Engineer: The target is a type III secretion system chaperone from a Parachlamydiaceae bacterium: MLEKLIENLIPDMELGNTKLASEVPGTYAIPLDDGLTVLISEIPNGISLKCSVAPYPKVHEEIFSTQAMLGNLFGQGTRGATLGLSNDGNTLTLTQIIDYNIDYKEFKELLEDFINAVDFWRDEALNHK

The starting binder is a nanobody, numbered sequentially along its chain: QVQLVESGGGLVQAGGSLRLSCAASGFTVRVWRMEWYRQAPGKEREGSRVARVSGHGTRYADSVKGRFTISRDNAKNTVYLQMNSLKPEDTAVYYCNVKVRPGGIRRESYWGQGTQVTVSA

In silico complex, binder last:
Amino acid sequence: MLEKLIENLIPDMELGNTKLASEVPGTYAIPLDDGLTVLISEIPNGISLKCSVAPYPKVHEEIFSTQAMLGNLFGQGTRGATLGLSNDGNTLTLTQIIDYNIDYKEFKELLEDFINAVDFWRDEALNHK
Amino acid sequence: QVQLVESGGGLVQAGGSLRLSCAASGFTVRVWRMEWYRQAPGKEREGSRVARVSGHGTRYADSVKGRFTISRDNAKNTVYLQMNSLKPEDTAVYYCNVKVRPGGIRRESYWGQGTQVTVSA
Repeated sequence: MLEKLIENLIPDMELGNTKLASEVPGTYAIPLDDGLTVLISEIPNGISLKCSVAPYPKVHEEIFSTQAMLGNLFGQGTRGATLGLSNDGNTLTLTQIIDYNIDYKEFKELLEDFINAVDFWRDEALNHK
Repeated sequence: QVQLVESGGGLVQAGGSLRLSCAASGFTVRVWRMEWYRQAPGKEREGSRVARVSGHGTRYADSVKGRFTISRDNAKNTVYLQMNSLKPEDTAVYYCNVKVRPGGIRRESYWGQGTQVTVSA
């Protein structure tokens, strides 16, 4: 259950003073620096990870979109994380679905890989010209 | 705790080769972006990135492309910079750099102590 995973995560990420539970039941918000937040939610058969990574590039968008699609095709060193676009088209997103039983050790490794992918793609989006 | 230690610098004649190493501890090299920078006298280190390796590929500055190769050995948690066809203008202190979240939250930039490369005419 996600609550148990989050309880174990708090000491490992030094989150003891941070309110993680959101107003949406079963959803936790992990604050990172620079205004980034990783949303971790229970879903019917697992857990979802989601992050609004960066504003979507406004110049040479088709080149960036091609790189993002290629990044999705062969993975980004992550286990099934997917780049996407917010509903309004203005934000690059990253999502990952965990649809199997996961222990804390694997959950933490997966979360770290997810955050690494967020950092990578945020740098790529912000530096795209 | 994150620590980077560069080695392999030295004095070499123009046209020669050197292999620099960056030994890392406190994180795993395979999941992070690692970069080599150089600092020539009177220059700032951050403006002189020469190579980058990540899980998504490698990139090089135009001034070293074709001559320098960055690679990594995950078993040794080490990143390498193979420098071939060295020129006097490659003379600098070379640093490796990583940006990581050691506690999971704050992204921090870490540098090694640097290793001197001197290329004589």

Where does it sit?

Analyst: On a largely acidic surface. All structures and binding changes here are computed, and none is confirmed by measurement. In the binder's CDR3, R101 pairs with target D33 and D119 and lies against L32 and I115. Binder I105 nestles among M13, L15, P31 and L32, while R107 pairs with D119 and D123. Binder R33 in CDR1 and R52 in CDR2 both reach target E124. Each design is compared with the parent, the best so far.

Engineer: Does R101A+G104T+I105Q show enhanced affinity over the parent?

Analyst: No, predicted affinity is greatly diminished, and no reliable pose emerges. Alanine cannot make R101's salt bridges, and glutamine puts a polar group in I105's hydrophobic patch. Either could be costly.

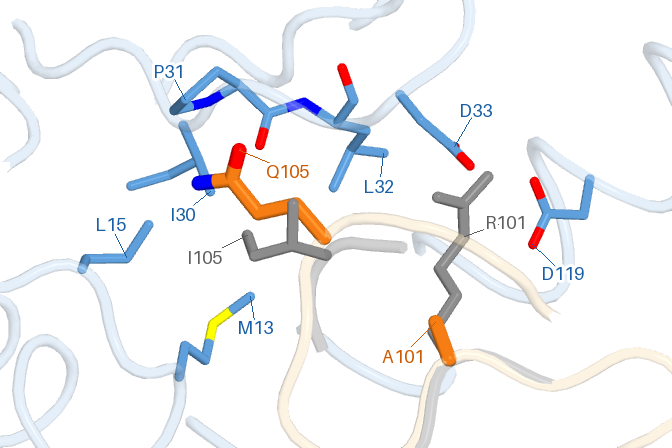
I105Q and R101A on the parent's pose near target M13, L32, D33 and D119, with old side chains gray, new ones orange and target residues blue. In every panel, a dashed line is a polar contact in that particular model; only those that persist from model to model count as bonds in the text.

Engineer: Is G104D+I105T+R107S better, worse or the same?

Analyst: Much worse in the prediction, with no dependable placement. Serine gives up R107's salt bridges, threonine offers less hydrophobic surface, and aspartate brings negative charge toward an acidic site.

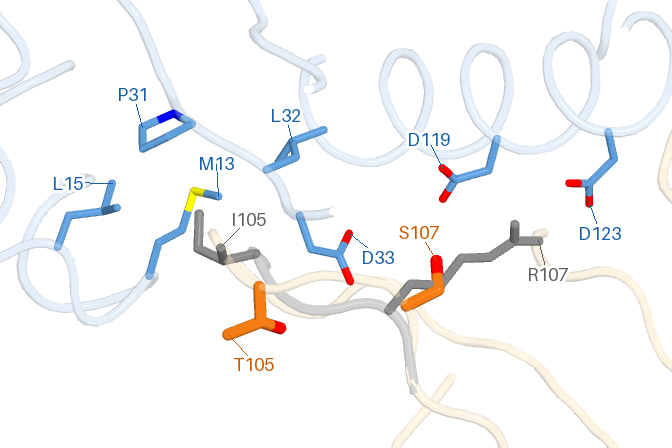
I105T and R107S on the parent's pose, with target M13, L32, D119 and D123.

Engineer: Would you expect V31F+S54A+G103E to loosen the hold?

Analyst: Yes, I expect it to loosen sharply, and the pose is uncertain. Binder V31 hydrogen-bonds through its backbone to target N116, while S54 and G103 only graze the target. Added bulk at 31, or glutamate near target D12, may be responsible.

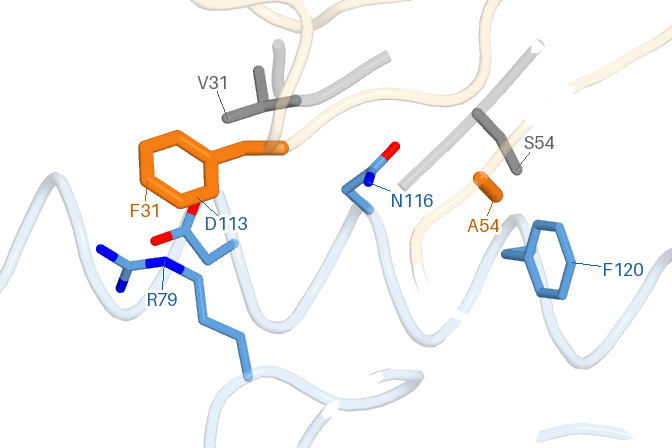
V31F and S54A with target R79, D113, N116 and F120.

Engineer: What consequence does R101L+I105L have?

Analyst: Predicted binding becomes much weaker, without a trustworthy pose. Leucine is hydrophobic enough for both surroundings, but it cannot pair with target D33 or D119, and it branches differently from isoleucine.

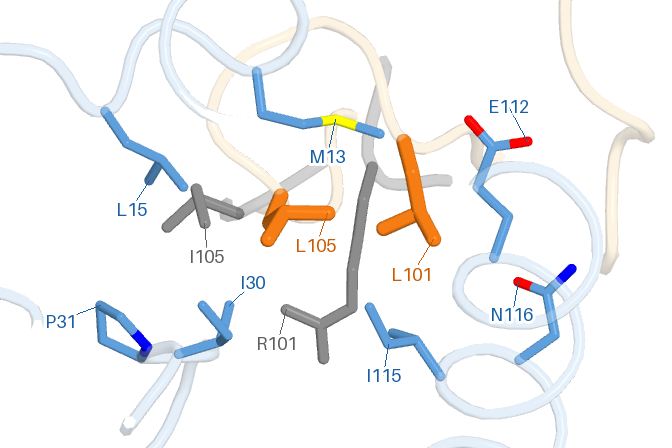
I105L and R101L with target M13, L15, P31 and I115.

Engineer: Does S54W+G103L enhance affinity?

Analyst: No, computed affinity falls steeply, and the binder finds no convincing position. Both small residues only skim the target, S54 at F120 and G103 at D12 and M13. The larger replacements may not fit, though that is an inference.

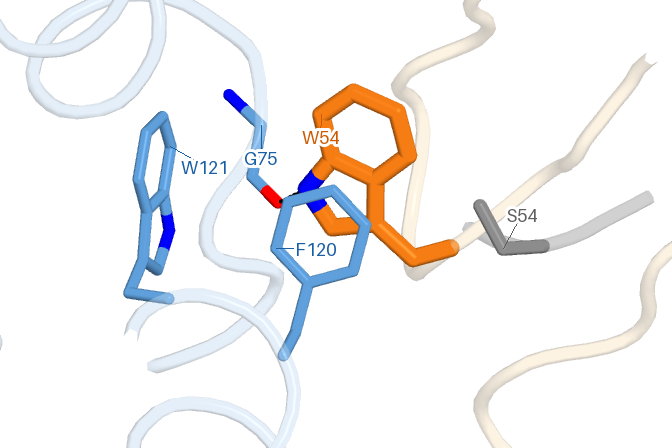
S54W with target G75, F120 and W121.

Engineer: How does S54A+R106N compare with the parent?

Analyst: It is predicted to be worse. Binder A54 settles against target F120, and N106 brushes D33 as the arginine did. Binder R30 comes near target R79, a possible repulsion, but the contacts offer no clear explanation.

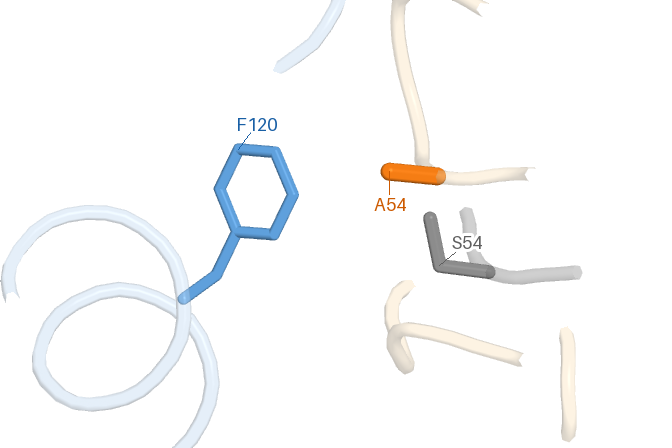
S54A with target F120.

Engineer: Would R52Y+R101F+G103I loosen the hold?

Analyst: Yes, greatly in the model, which cannot settle on a pose. Aromatic rings replace the arginines that pair with target E124, D33 and D119. Extra hydrophobic bulk apparently does not compensate.

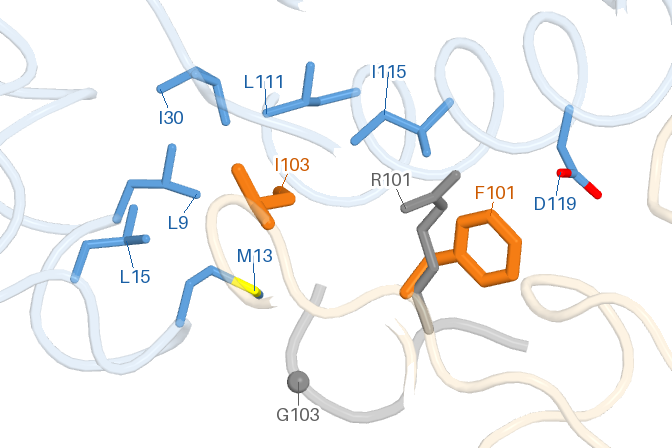
R101F and G103I with target M13, L15, I115 and D119.

Engineer: What does V100L+R101L do to binding?

Analyst: It becomes much weaker by prediction, with the placement unresolved. Binder V100 has no lasting target contact, so losing R101's salt bridges is the likelier cause, although V100L could disturb the loop.

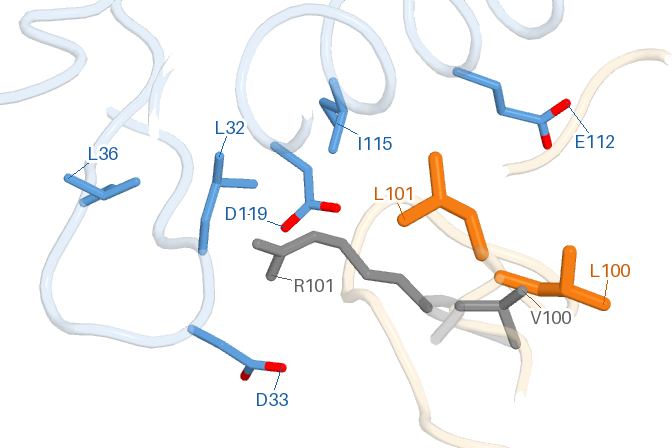
R101L and V100L with target L32, D33, I115 and D119.

Engineer: Does V29R+S54Y+R107K show enhanced affinity?

Analyst: Yes, predicted affinity is enhanced, and this becomes the parent. Binder V29 made no steady contact, but R29 pairs with target E112 and hydrogen-bonds to the D12 backbone, despite lying near positive K108. Binder Y54 rests against G77 and F120. K107 keeps the D123 salt bridge and the backbone hydrogen bond to D33, but loses the D119 bridge. Elsewhere, binder R49 gains a bridge to E124. The added contacts plausibly explain the gain, though no substitution can claim it alone.

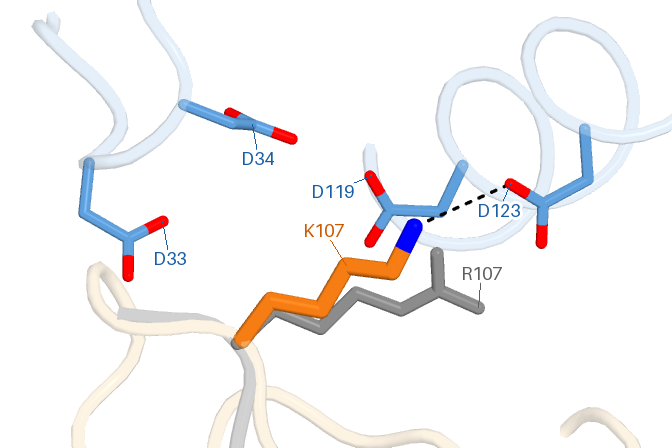
R107K with target D33, D34, D119 and D123.

Engineer: Is R49K+R101N+K107V better or worse than this parent?

Analyst: Far worse in the computation, with no credible pose. Lysine preserves the charge at 49, but asparagine and valine remove charges that pair with target D33, D34, D119 and D123.

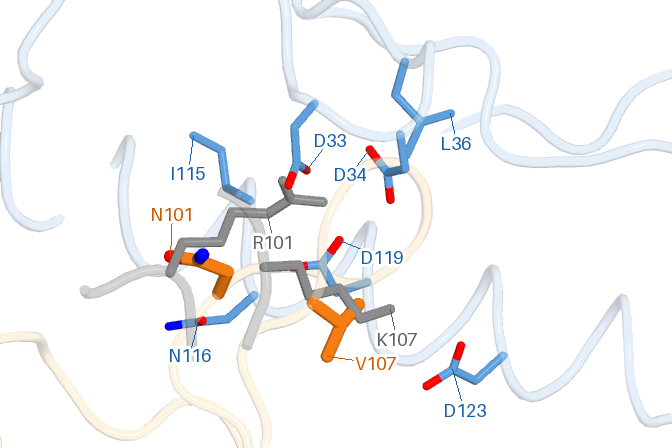
R101N and K107V on the parent's pose, with target D33, D34, D119 and D123.

Engineer: Do you expect Y54V+G55L to loosen the hold?

Analyst: Yes, the modelled hold loosens. Binder V54 still meets target F120 but no longer G77, and L55 only grazes R79 and F120. The bridge from binder R49 to E124 also goes. Valine may cover too little of this surface.

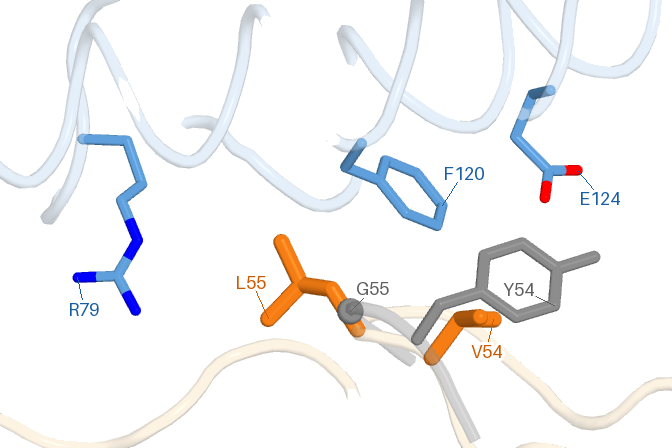
Y54V and G55L near target R79, F120 and E124, with the parent laid onto the new pose.

Engineer: What follows from G55V+R101M?

Analyst: Expected binding becomes much weaker, and the pose is doubtful. Methionine approaches arginine's length without its charge, suggesting that reach alone is insufficient. Valine at 55, where glycine skims target Q76 and R79, may also strain CDR2.

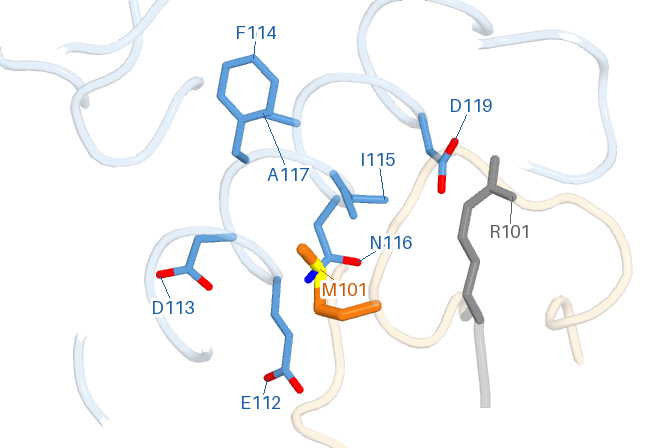
R101M on the parent's pose, with target I115, N116 and D119.

Engineer: Does R30Y+G103A+I105H enhance affinity?

Analyst: No, predicted affinity is diminished. Binder Y30 hydrogen-bonds to target R79 in place of a likely repulsion, but surrenders the salt bridge to D113. H105 keeps L32, meets E14 and hydrogen-bonds to the M13 backbone, yet stops packing against M13 and L15. A103 changes little. These trades seem unfavorable overall.

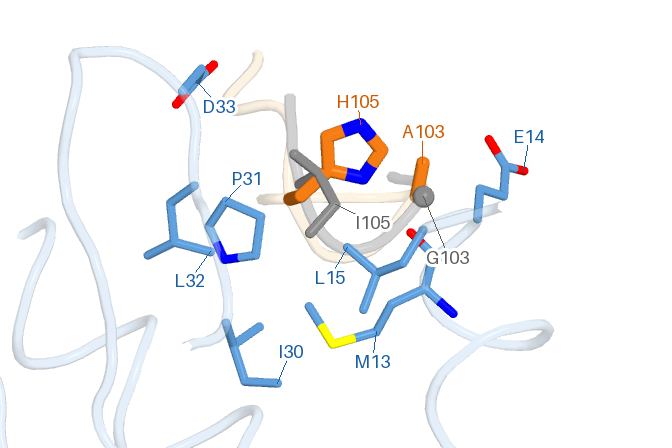
I105H and G103A with target M13, E14, L15 and L32.

Engineer: Is Y54N+I105L+K107R better, worse or the same?

Analyst: Much worse as modelled, and the pose shifts. Binder N54 lets go of target G77 and F120. L105 reaches I30 but loses L32 and the backbone hydrogen bond with D33. R107 pairs with D33, D34 and D119 instead of D123. Arginine served there in the starting design, so the other substitutions seem likelier culprits.

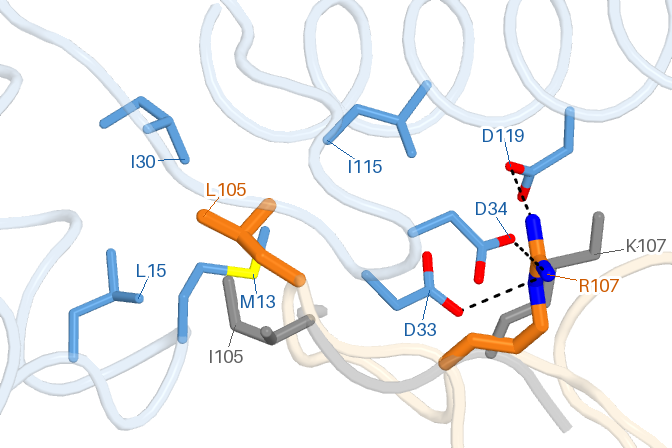
I105L and K107R with target M13, L15, I30, D33 and D119.

Engineer: Would R49T+R52G+G104P loosen the hold?

Analyst: Yes, it is predicted to loosen. Binder positions 49 and 52 both lose their bridges to target E124, and 52 also leaves F120. P104 tucks against M13, L15 and I30, but neighboring I105 comes off L32. The proline's new contacts apparently cannot offset these losses.

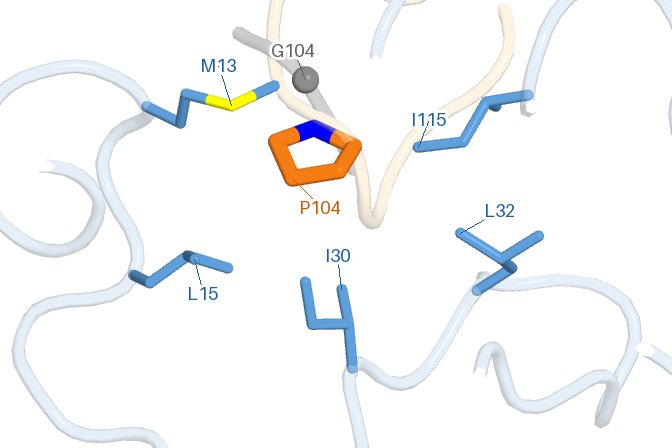
G104P with target M13, L15, I30 and L32.

Engineer: What consequence does R52S+R106Y have?

Analyst: Computed binding becomes stronger, making this the parent. Binder S52 gives up the E124 bridge and only brushes F120, while Y106 lies against target D33 as arginine did. Those contacts hardly explain the gain. It may arise in CDR1, where R30 adds a bridge to E112 and a hydrogen bond to the E109 backbone, and W32 hydrogen-bonds to the G77 backbone.

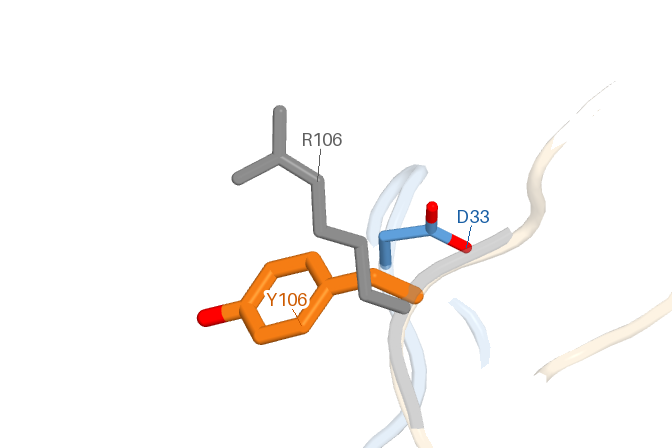
R106Y with target D33.

Engineer: Does Y54T+I105L show enhanced affinity?

Analyst: No, predicted affinity is greatly diminished, with no secure placement. Threonine removes the ring that meets target F120, and leucine reshapes the side chain fitted against L15 and L32. Either loss of fit could matter.

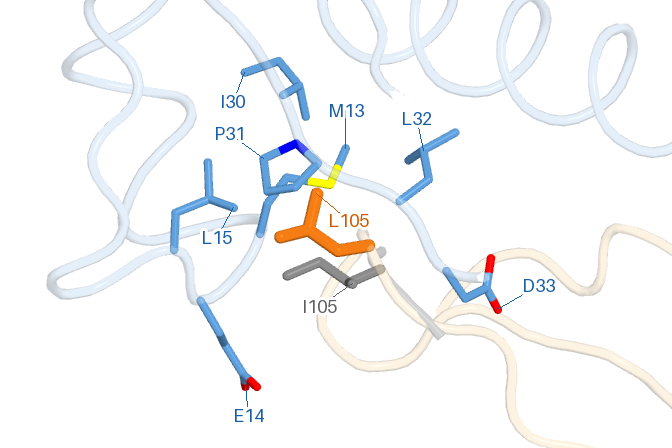
I105L with target M13, L15, P31 and L32.

Engineer: Is Y54I+R101M better or worse?

Analyst: Far worse by prediction, and the pose is again unreliable. Isoleucine lacks tyrosine's flat face for target F120, and methionine cannot form salt bridges with D33 and D119.

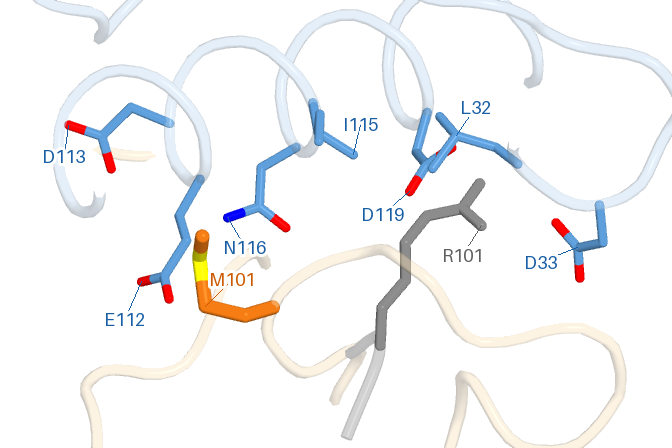
R101M on the parent's pose, with target L32, D33, I115 and D119.

Engineer: Which design is best overall?

Analyst: The one carrying V29R+R52S+S54Y+R106Y+R107K. It is predicted to bind far better than the start, with a confidently modelled interface: QVQLVESGGGLVQAGGSLRLSCAASGFTRRVWRMEWYRQAPGKEREGSRVASVYGHGTRYADSVKGRFTISRDNAKNTVYLQMNSLKPEDTAVYYCNVKVRPGGIYKESYWGQGTQVTVSA

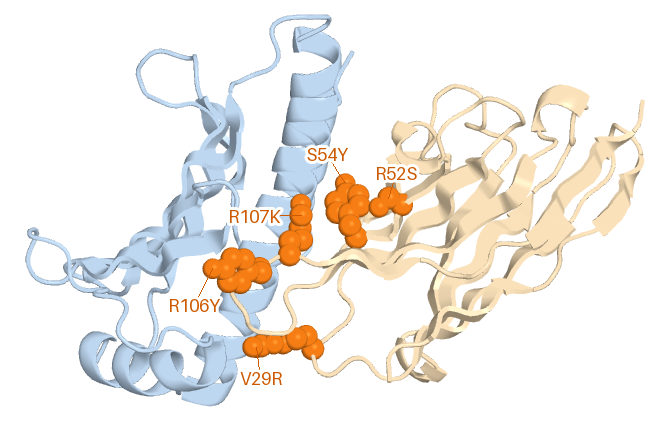
The final complex, with the target pale blue, the binder pale orange and side chains that differ from the start as orange spheres.

Engineer: What does this target want from a binder?

Analyst: The predictions favor positive side chains facing its acids, with fitted hydrophobic contacts between them. In CDR3, that means arginine at 101 for target D33 and D119, isoleucine at 105 for L15 and L32, and lysine or arginine at 107 for D123. Every design replacing R101 or I105 fares worse, although neither is ever changed alone.

In CDR1, they favor arginines at 29 and 30 for target E112 and D113, and at 33 for D123. Binder W32 spreads across G77, N116, A117 and F120, and Y54 also meets F120. Binder R49 and R59 pair with E124, which may be why R52 is dispensable. Position 106 accepts tyrosine against D33.

The predictions argue against neutralizing 101 or 107, making 105 polar or even swapping it for leucine, and trading Y54 for a smaller side chain. Designs replacing the glycines at 55, 103 or 104 also lose ground, though always alongside other substitutions.